A phenylalanine lies among small and aliphatic side chains on the strands of the ATP synthase epsilon chain from Clostridia, and this surface is the target of the nanobody (VHH) examined here. All structures and effects described are determined by computation, not by experiment.

Target sequence: MGKLFHLSVLTPEHEFYSGEVDMLDMSASDGRLCVLADHAPTVVGLTEGEMSFRDSRGVLRWAAASDGFMTVTQDETVVMLQSAEWPEDIDRVRAERSERAAREALLQQQDRQSYLMNQAMLLRAMTRLRVSQHHRVNQ

Starting nanobody: QVQLQESGGGLVQPGGSLRLSCAASGSDIRGSNVGWYRQAPGKQREPVAISNFRGLTAYAEPVKGRFTISRDNAQNKVYLQMNSLKPEDTAVYYCWLLEPGRRPESWGQGTQVTVSS

Here is the predicted structure of the unmutated complex.
Amino acid sequence: MGKLFHLSVLTPEHEFYSGEVDMLDMSASDGRLCVLADHAPTVVGLTEGEMSFRDSRGVLRWAAASDGFMTVTQDETVVMLQSAEWPEDIDRVRAERSERAAREALLQQQDRQSYLMNQAMLLRAMTRLRVSQHHRVNQ
Amino acid sequence: QVQLQESGGGLVQPGGSLRLSCAASGSDIRGSNVGWYRQAPGKQREPVAISNFRGLTAYAEPVKGRFTISRDNAQNKVYLQMNSLKPEDTAVYYCWLLEPGRRPESWGQGTQVTVSS
């Protein structure tokens, strides 16, 4: 168990997570970013992707994280997201449907704005599908 | 009941500044997560700046370096200083408050910010 820091993960609707963790892994605009205790202070833009962290009991947790932003300090990190979902809360049938719809729409693209929108929808659907694979019935 | 009331919006030229204010009642902002969101016409509401319950601040990439969130705990107010405003900052700005682990989030009614020549 590494040194702990406080993690706050916020969405508009609720406090998605608040607690002590020893690591946080996020999708940032320039790649993956892993935050540990005593990390140098930084401010980071976040992109759609998997979020994971290990709590004070050593349990690794995953979530689907939207774009957002975060601030890291020596003993605290705050993450603000448009949305976040636990693996068990993801509707896999809807996510598969969204993936197929986005892929079909990309094949039929006529303009740049529609193309970029459908790419974002595809990325979100694929992220939700990947995160849903961490769901365990008896956890 | 938590109530939030925004003020300080208006019309401003590009490059100008505004300071938004949010007066809170029914909750002490000390120990709460507070922040500002904005919504442009036809777009989803997006977070702009947050100050978590311990006072640590975070900013959305488009406003980093231009906007500053701050608190006045004695007056139970939250501020957003907006500098170097751009037309893209035109939106309704909402104050937001969420008590850690205990209550649903609270929103203000919004204040319009318009950046145009």
């Amino acid at each position: 168990m590494g040194k702990l820091f406080h993690l706050s993960v916020l969405t508009p609707e609720h406090e998605f997570y608040s607690g002590e963790v020893d690591m946080l892994d996020m999708s940032a605009s320039d790649g993956r970013l892993c935050v540990l205790a005593d990390h140098a202070p930084t401010v980071v833009g976040l992109t759609e992707g998997e979020m994971s962290f290990r709590d004070s009991r050593g349990v690794l947790r995953w979530a689907a994280a939207s774009d957002g932003f975060m601030t890291v300090t020596q003993d605290e990190t705050v993450v603000m997201l448009q949305s976040a979902e636990w693996p068990e809360d993801i509707d896999r049938v809807r996510a598969e449907r969204s993936e197929r719809a986005a892929r079909e729409a990309l094949l039929q693209q006529q303009d740049r704005q529609s193309y970029l929108m459908n790419q974002a929808m595809l990325l979100r659907a694929m992220t939700r599908l990947r995160v849903s694979q961490h769901h365990r019935v008896n956890q | 009941q938590v109530q939030l009331q925004e003020s300080g919006g208006g019309l401003v030229q590009p490059g100008g500044s505004l300071r938004l204010s949010c007066a809170a009642s029914g909750s002490d902002i000390r120990g709460s997560n507070v922040g500002w969101y904005r919504q442009a016409p036809g777009k989803q509401r997006e977070p702009v700046a947050i100050s978590n319950f311990r006072g640590l601040t975070a900013y959305a990439e488009p406003v980093k370096g231009r906007f500053t969130i701050s608190r006045d705990n004695a007056q139970n107010k939250v501020y957003l200083q907006m500098n170097s405003l751009k037309p893209e900052d035109t939106a309704v700005y909402y104050c937001w408050l969420l008590e850690p682990g205990r209550r649903p989030e609270s929103w203000g009614q919004g204040t319009q910010v318009t950046v145009s020549s």

Numbering is sequential along each chain and follows no antibody scheme. In the starting model, the target's Phe69 is surrounded by the binder's framework residues Pro47 and Ala60 and its CDR2 residues Ile50 and Ala58. Binder Tyr37 rests on target Pro12 and Met80, and Trp96 of CDR3 lies against target Leu10. Every edit is made in the binder, and each variant is compared with the template, meaning the best design up to that point.

The first variant carries Leu98→Phe in CDR3, where the leucine only grazes target Leu10 and Glu15. This edit is predicted to leave the strength of the interaction about the same, and it is not kept. The ring reaches target Val78 and the pose shifts, bringing binder Ile50 against Thr71 and Leu56 against Val43. The contacts do not explain why this added packing brings no net gain.

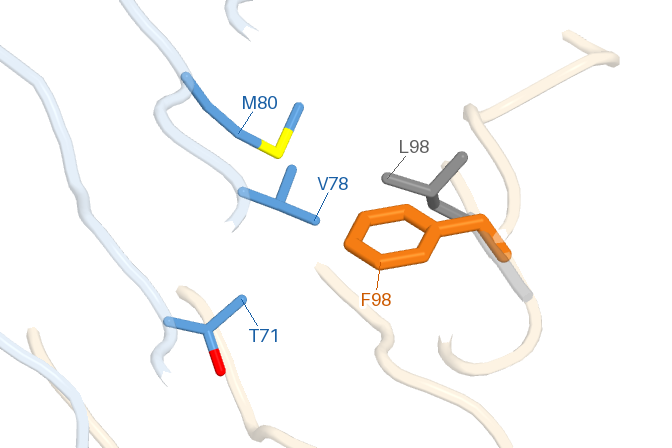
Leu98→Phe near target Thr71, Val78 and Met80, with the old side chain gray, the new one orange and target residues blue. Only one of the repeated predictions is pictured each time, with dashes for its possible hydrogen bonds; the discussion ignores those that don't recur across predictions.

Pro100→His replaces a CDR3 residue that has no stable contact with the target. The edit seems, in the model, to enhance affinity, and this variant becomes the template. The histidine packs against target Glu76 and forms a hydrogen bond with it. The likely benefit is a polar partner for the carboxylate, which proline cannot supply.

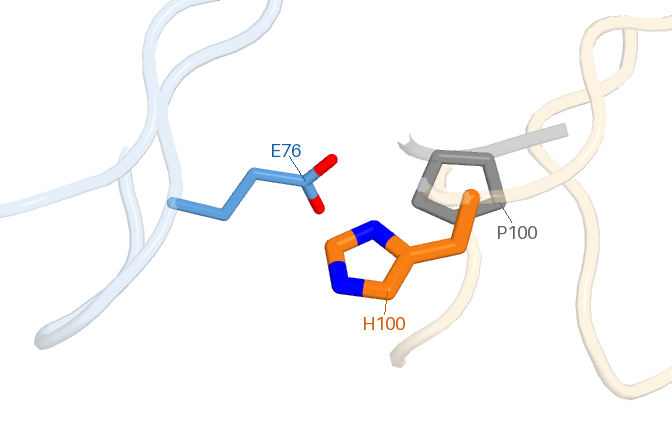
Pro100→His beside target Glu76.

His100→Thr and Arg103→Pro, both in CDR3, change the partner of target Glu76 and an arginine that brushes target Glu15. Together they weaken predicted binding. No reliable pose emerges, so new contacts cannot be described. Threonine may be too short to replace histidine, or proline may distort the loop.

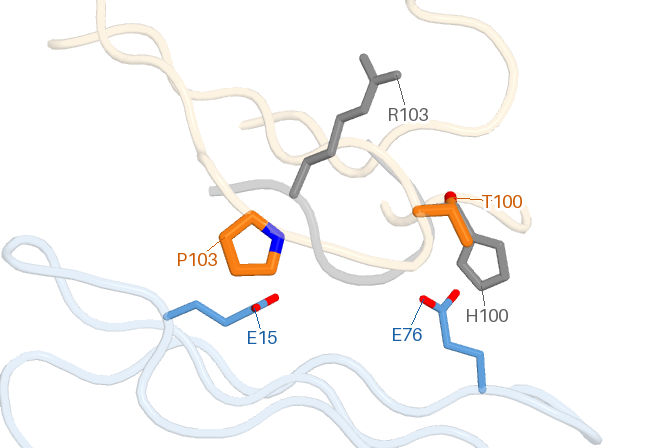
His100→Thr and Arg103→Pro, overlaid on the template's pose, with target Glu15 and Glu76.

The next variant combines Ala58→Tyr, His100→Asp and Arg103→Asn. The CDR2 alanine sits against target Val43 and Phe69, while the histidine and arginine meet Glu76 and, faintly, Glu15. Relative to the template, computed binding deteriorates sharply, and the binder's placement becomes uncertain. Tyrosine could crowd a space that suits a methyl group, and aspartate could repel Glu76, but neither effect is isolated.

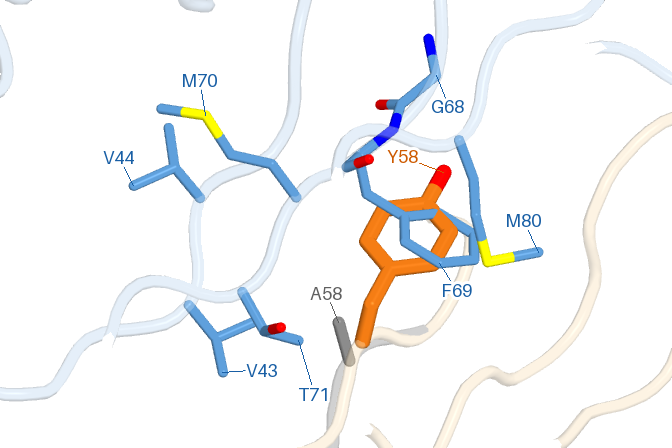
Ala58→Tyr, overlaid on the template's pose, among target residues including Val43, Phe69 and Thr71.

Asn33→Phe, Leu56→Thr and Arg103→Pro span all three CDRs. The asparagine skims target Glu76 and Val78, the leucine lies on Pro41 and Thr73, and the arginine lightly touches Glu15. Where these edits are made, predicted affinity falls steeply. Without a dependable pose the cause remains open. Each variant that replaces Arg103 fares worse, but always alongside other edits, so the arginine is not shown to be essential.

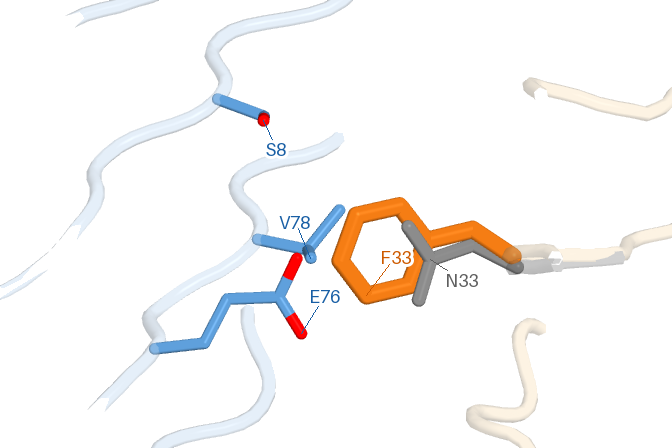
Asn33→Phe, overlaid on the template's pose, near target Ser8, Glu76 and Val78.

Asn52→Leu and Trp96→Tyr alter a CDR2 residue hydrogen-bonded to target Thr71 and a CDR3 ring resting on target Leu10 and Met80. This variant is expected to bind far more weakly than the template, and the model cannot place it with confidence. Leucine has no side-chain group for the hydrogen bond, and tyrosine offers less nonpolar surface than tryptophan. Either loss could contribute.

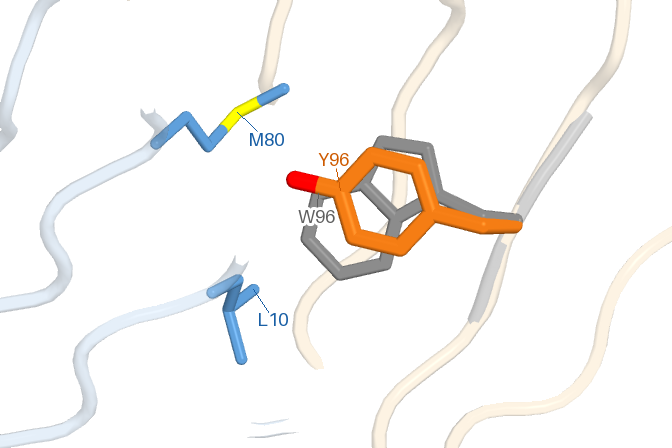
Trp96→Tyr, overlaid on the template's pose, with target Leu10 and Met80.

Phe53→Lys and Arg54→Asp in CDR2 are combined with Glu105→Leu in CDR3. The phenylalanine leans on target Glu76, the arginine lies against Thr73, and the glutamate hydrogen-bonds to the backbone of Glu15. The combination strengthens the modelled interaction, and all three edits enter the template. Lys53 forms a salt bridge with target Asp75, Asp54 barely reaches Thr73, and Leu105 settles on Leu10. Binder Leu56 also gains contact with Thr42 and Val43. A positive charge beside acidic residues and a leucine on a nonpolar patch both make chemical sense, although the credit cannot be divided.

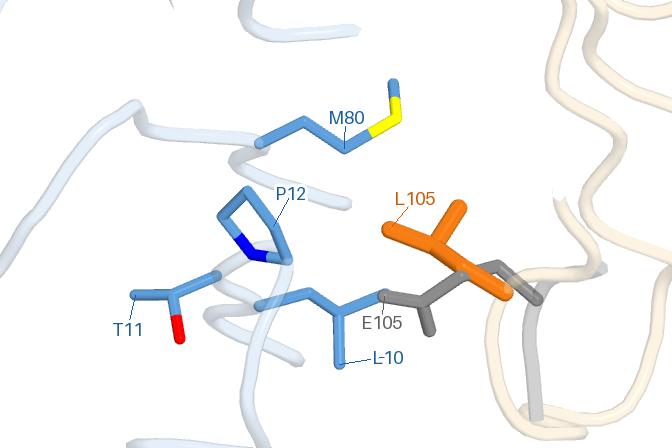
Glu105→Leu with target Leu10, Thr11, Pro12 and Met80.

Leu56→Asp is paired with Leu98→Phe. In the template, the first leucine covers target Pro41, Thr42 and Val43, and the second touches Leu10. The pair seems to raise predicted affinity and is carried forward. Asp56 retains only a faint contact with Val43, whereas Phe98 spreads over Ser8, Leu10 and Val78. Binder Lys53 gains a salt bridge to Glu76 and His100 a hydrogen bond to His6, while Ile50 leaves Met80. Because Phe98 alone made little difference earlier, the gain may come from Asp56, or from a better fit of the ring in the altered template.

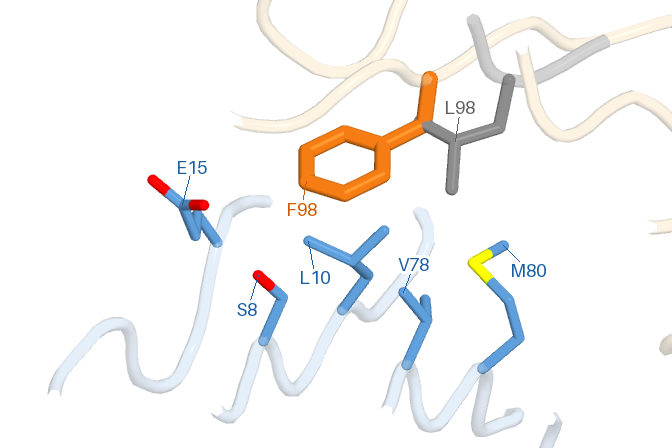
Leu98→Phe with target Ser8, Leu10, Glu15, Val78 and Met80.

Asp54→Tyr and Trp96→His replace an aspartate at the fringe of target Thr73 and the tryptophan lying on Met80. They greatly weaken computed binding. Tyr54 packs against Thr73, but His96 finds no lasting partner. Binder Tyr37 loses its hydrogen bond to the backbone of Leu81 and Phe98 leaves Ser8, and new packing on Gln82, Met80 and His14 does not compensate. Both variants with a smaller, more polar ring at position 96 fare much worse, which suggests that tryptophan matters, though neither tests it alone.

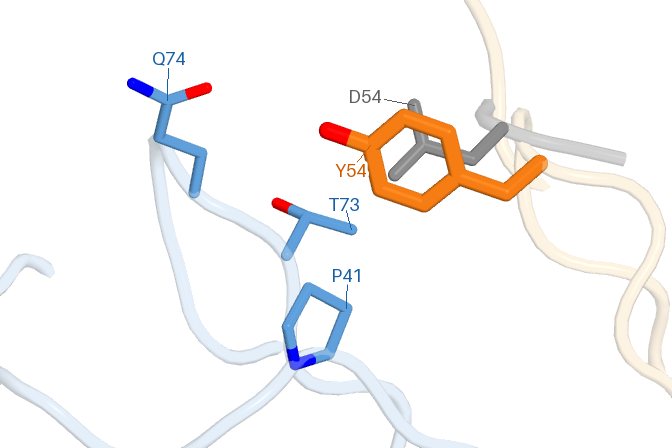
Asp54→Tyr near target Pro41, Thr73 and Gln74.

Thr57→Val changes a CDR2 residue that only skirts target Val43. Relative to the template, predicted binding persists essentially unchanged, and the threonine stays. Valine makes the same marginal contact, so exchanging a hydroxyl for a methyl group probably matters little this far from the target.

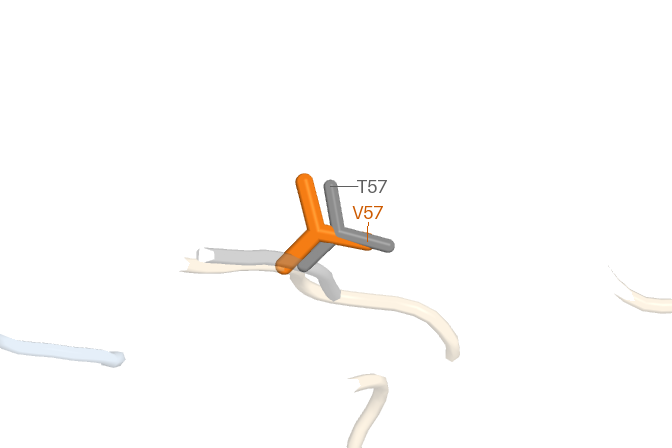
Thr57→Val, with no target residue close enough to be drawn.

Ile50→Thr shortens a CDR2 side chain that rests on target Phe69 and makes it polar. With this single edit, predicted affinity drops steeply. Threonine still touches Phe69 and also contacts Met80, but binder Asn52 loses its hydrogen bond to Thr71. Isoleucine probably provides a better nonpolar fit against the ring and helps hold CDR2 in position. Touching additional residues need not mean fitting better.

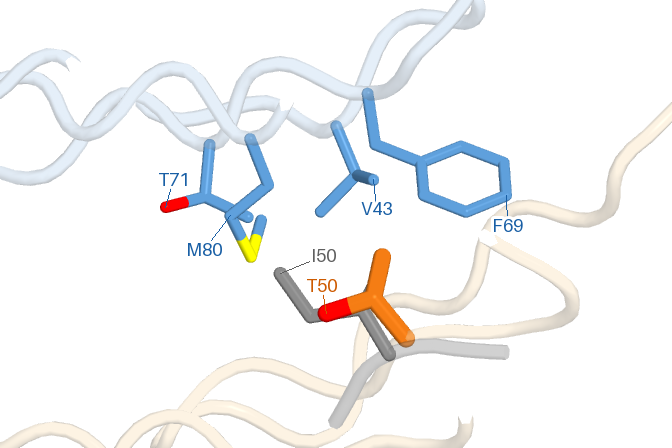
Ile50→Thr among target Val43, Phe69, Thr71 and Met80.

Gly101→Arg adds a long side chain at a CDR3 position without a consistent target contact. The variant is expected to bind more strongly, and it becomes the template. Arg101 packs against target His6 and makes a backbone hydrogen bond with Glu76, while binder Tyr37 gains packing on Leu81 and Ile50 on Thr71. In exchange, His100 releases His6 and Trp107 loses a hydrogen bond to the backbone of Pro12. The arginine appears to anchor the loop by its reach and the backbone bond, since no salt bridge is seen.

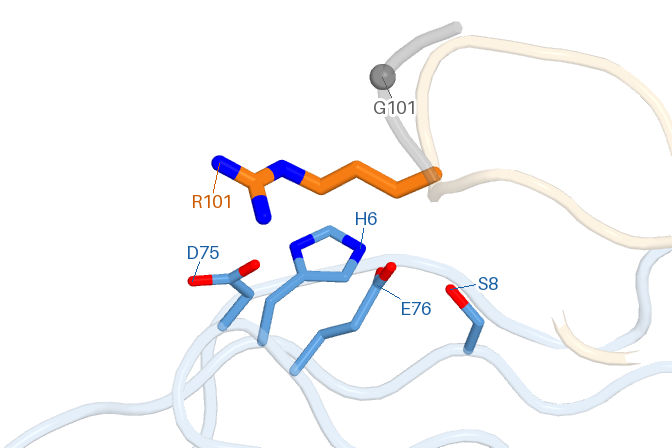
Gly101→Arg with target His6, Ser8, Asp75 and Glu76.

Tyr59→Leu affects a CDR2 residue in glancing contact with target Phe69. The edit leaves the modelled interaction much as it is and is not adopted. Leucine is equally peripheral, so the tyrosine ring appears to add little to the interface.

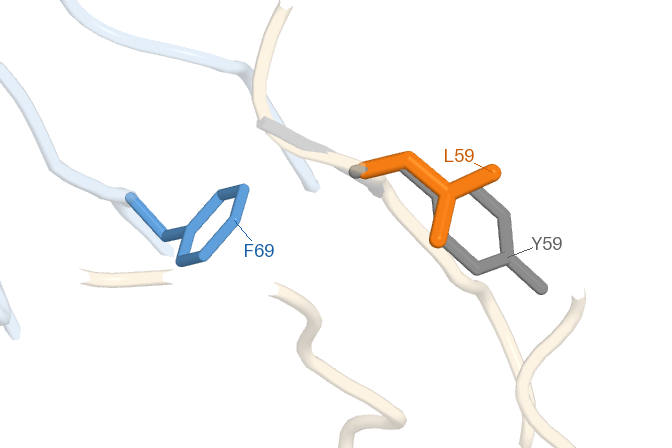
Tyr59→Leu near target Phe69.

Asp56→Trp, Tyr59→Ile and Phe98→Ile are made together. The aspartate now lies against target Val43, the tyrosine grazes Phe69, and the phenylalanine covers Ser8, Leu10 and Val78. The edits seem to diminish computed affinity severely. Trp56 extends across Pro41, Thr42 and Val43 and Ile59 remains marginal, but Ile98 keeps only Leu10. The bond from binder Asn52 to Thr71 disappears, as does framework packing on Leu81 and Gly68, although Trp107 regains its bond to Pro12 and Asp54 meets Thr73. Bulk at position 56 may displace CDR2, and isoleucine may underfill the space left by the ring.

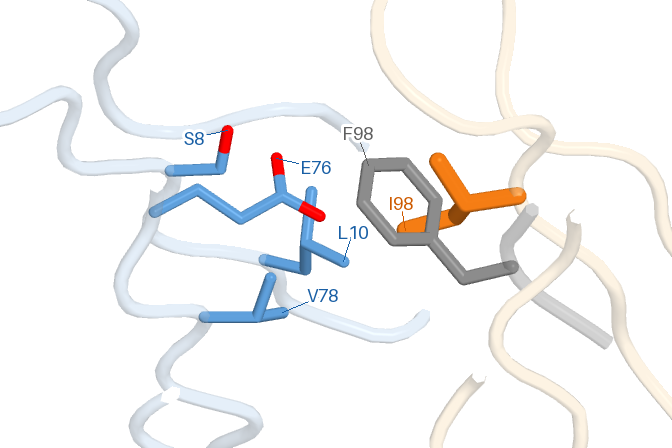
Phe98→Ile with target Ser8, Leu10, Glu76 and Val78.

Ile50→Gln, Ala58→Ser and Leu105→Asn each replace a nonpolar residue with a polar one. Ile50 contacts target Phe69 and Thr71, Ala58 touches Phe69, and Leu105 lies on Leu10 and Met80. These edits weaken predicted binding drastically, leaving no trustworthy pose. Burying amides and a hydroxyl against nonpolar surfaces probably costs them their hydration without offering partners in return.

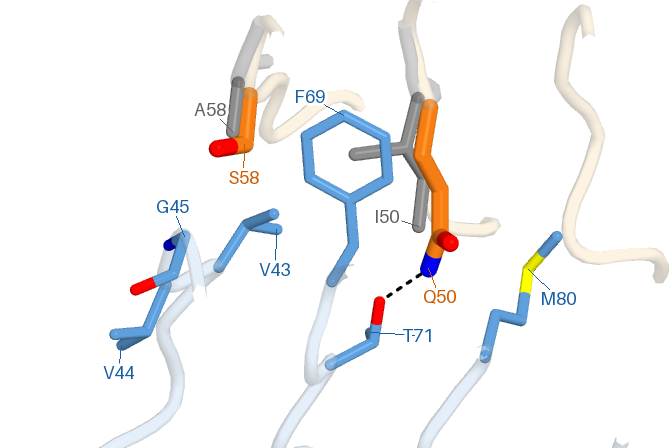
Ile50→Gln and Ala58→Ser, overlaid on the template's pose, near target residues including Val43, Phe69, Thr71 and Met80.

Lys53→Asn replaces the CDR2 lysine that lies along target Thr73 and pairs with Glu76. Predicted binding remains about level with the template, which keeps its lysine. Asparagine has no salt bridge and scarcely touches Thr73. The ion pair thus seems dispensable, perhaps because water competes for both charges.

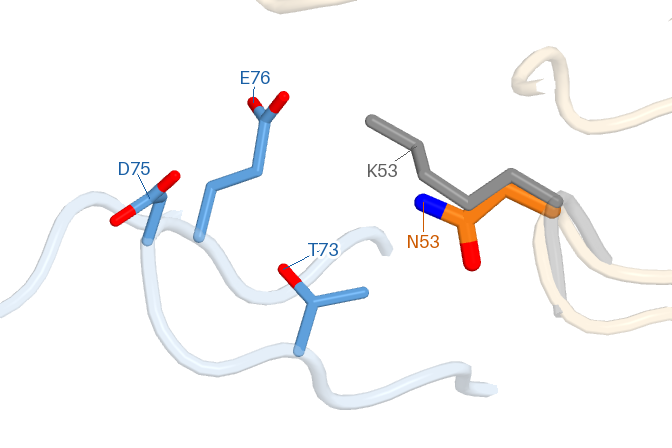
Lys53→Asn with target Thr73, Asp75 and Glu76.

Ile50→Thr is combined with Asp54→Glu. The isoleucine packs against target Phe69 and Thr71, and the aspartate brushes Pro41 and Thr73. Where both edits are made, modelled affinity declines. Thr50 keeps only Phe69, Glu54 reaches Pro41, and binder Trp107 gains Met80. Binder Asn52 again loses its bond to Thr71, Lys53 its salt bridge, and Phe98 its contact with Ser8. The resemblance to Ile50→Thr alone points to the threonine as the likely cause.

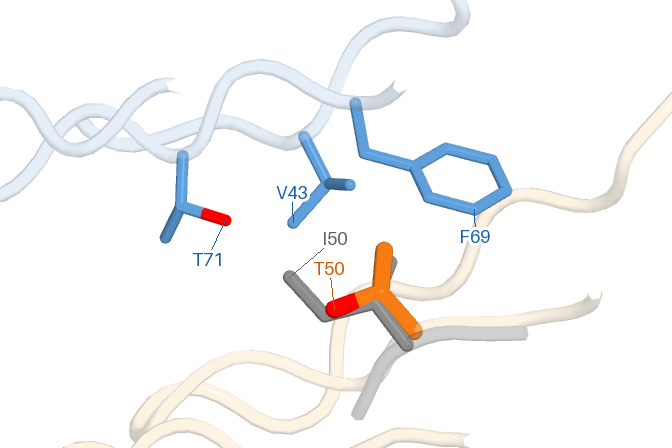
Ile50→Thr with target Val43, Phe69 and Thr71.

The best design overall is the template established by Gly101→Arg, which also carries Phe53→Lys, Arg54→Asp, Leu56→Asp, Leu98→Phe, Pro100→His and Glu105→Leu. It is predicted to bind far better than the starting nanobody, and its interface is modelled with confidence.

Final sequence: QVQLQESGGGLVQPGGSLRLSCAASGSDIRGSNVGWYRQAPGKQREPVAISNKDGDTAYAEPVKGRFTISRDNAQNKVYLQMNSLKPEDTAVYYCWLFEHRRRPLSWGQGTQVTVSS

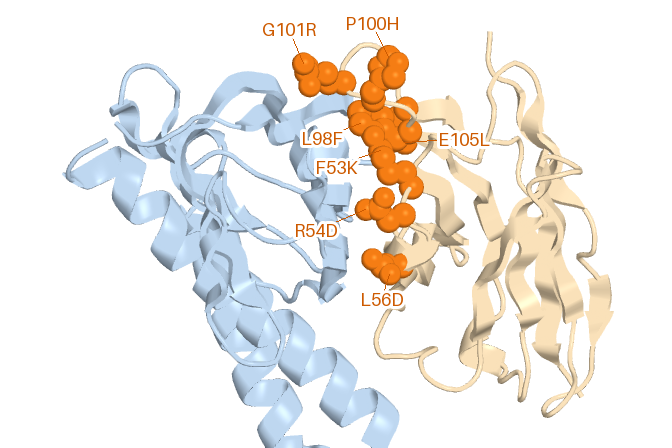
The final complex, with the target pale blue, the binder pale orange and the side chains that differ from the start as orange spheres.

For this target, the predictions favor nonpolar cover on the strands, bordered by hydrogen bonds. Target Phe69 is best met by binder Ile50, with Pro47 and a small Ala58 alongside, and target Thr71 by the amide of Asn52. The patch of target Leu10, Val78 and Met80 suits large hydrophobic side chains, here Trp96, Phe98 and Leu105, although their support comes from combined edits. The framework adds Tyr37 and Trp107 on target Pro12, with hydrogen bonds from Tyr37 to the Leu81 backbone and from Gln44 to Gln82. Near target His6 and Glu76, histidine at binder position 100 and arginine at 101 each improve predicted binding when introduced, though the final contacts there belong chiefly to the arginine.

Binder positions 53, 57 and 59 tolerate the single substitutions tried. The predictions argue most directly against a short polar residue at position 50. Less certainly, they disfavor smaller rings at 96, bulky aromatics at 56 or 58, polar groups against the nonpolar patches, and any change that breaks the hydrogen bond between binder Asn52 and target Thr71.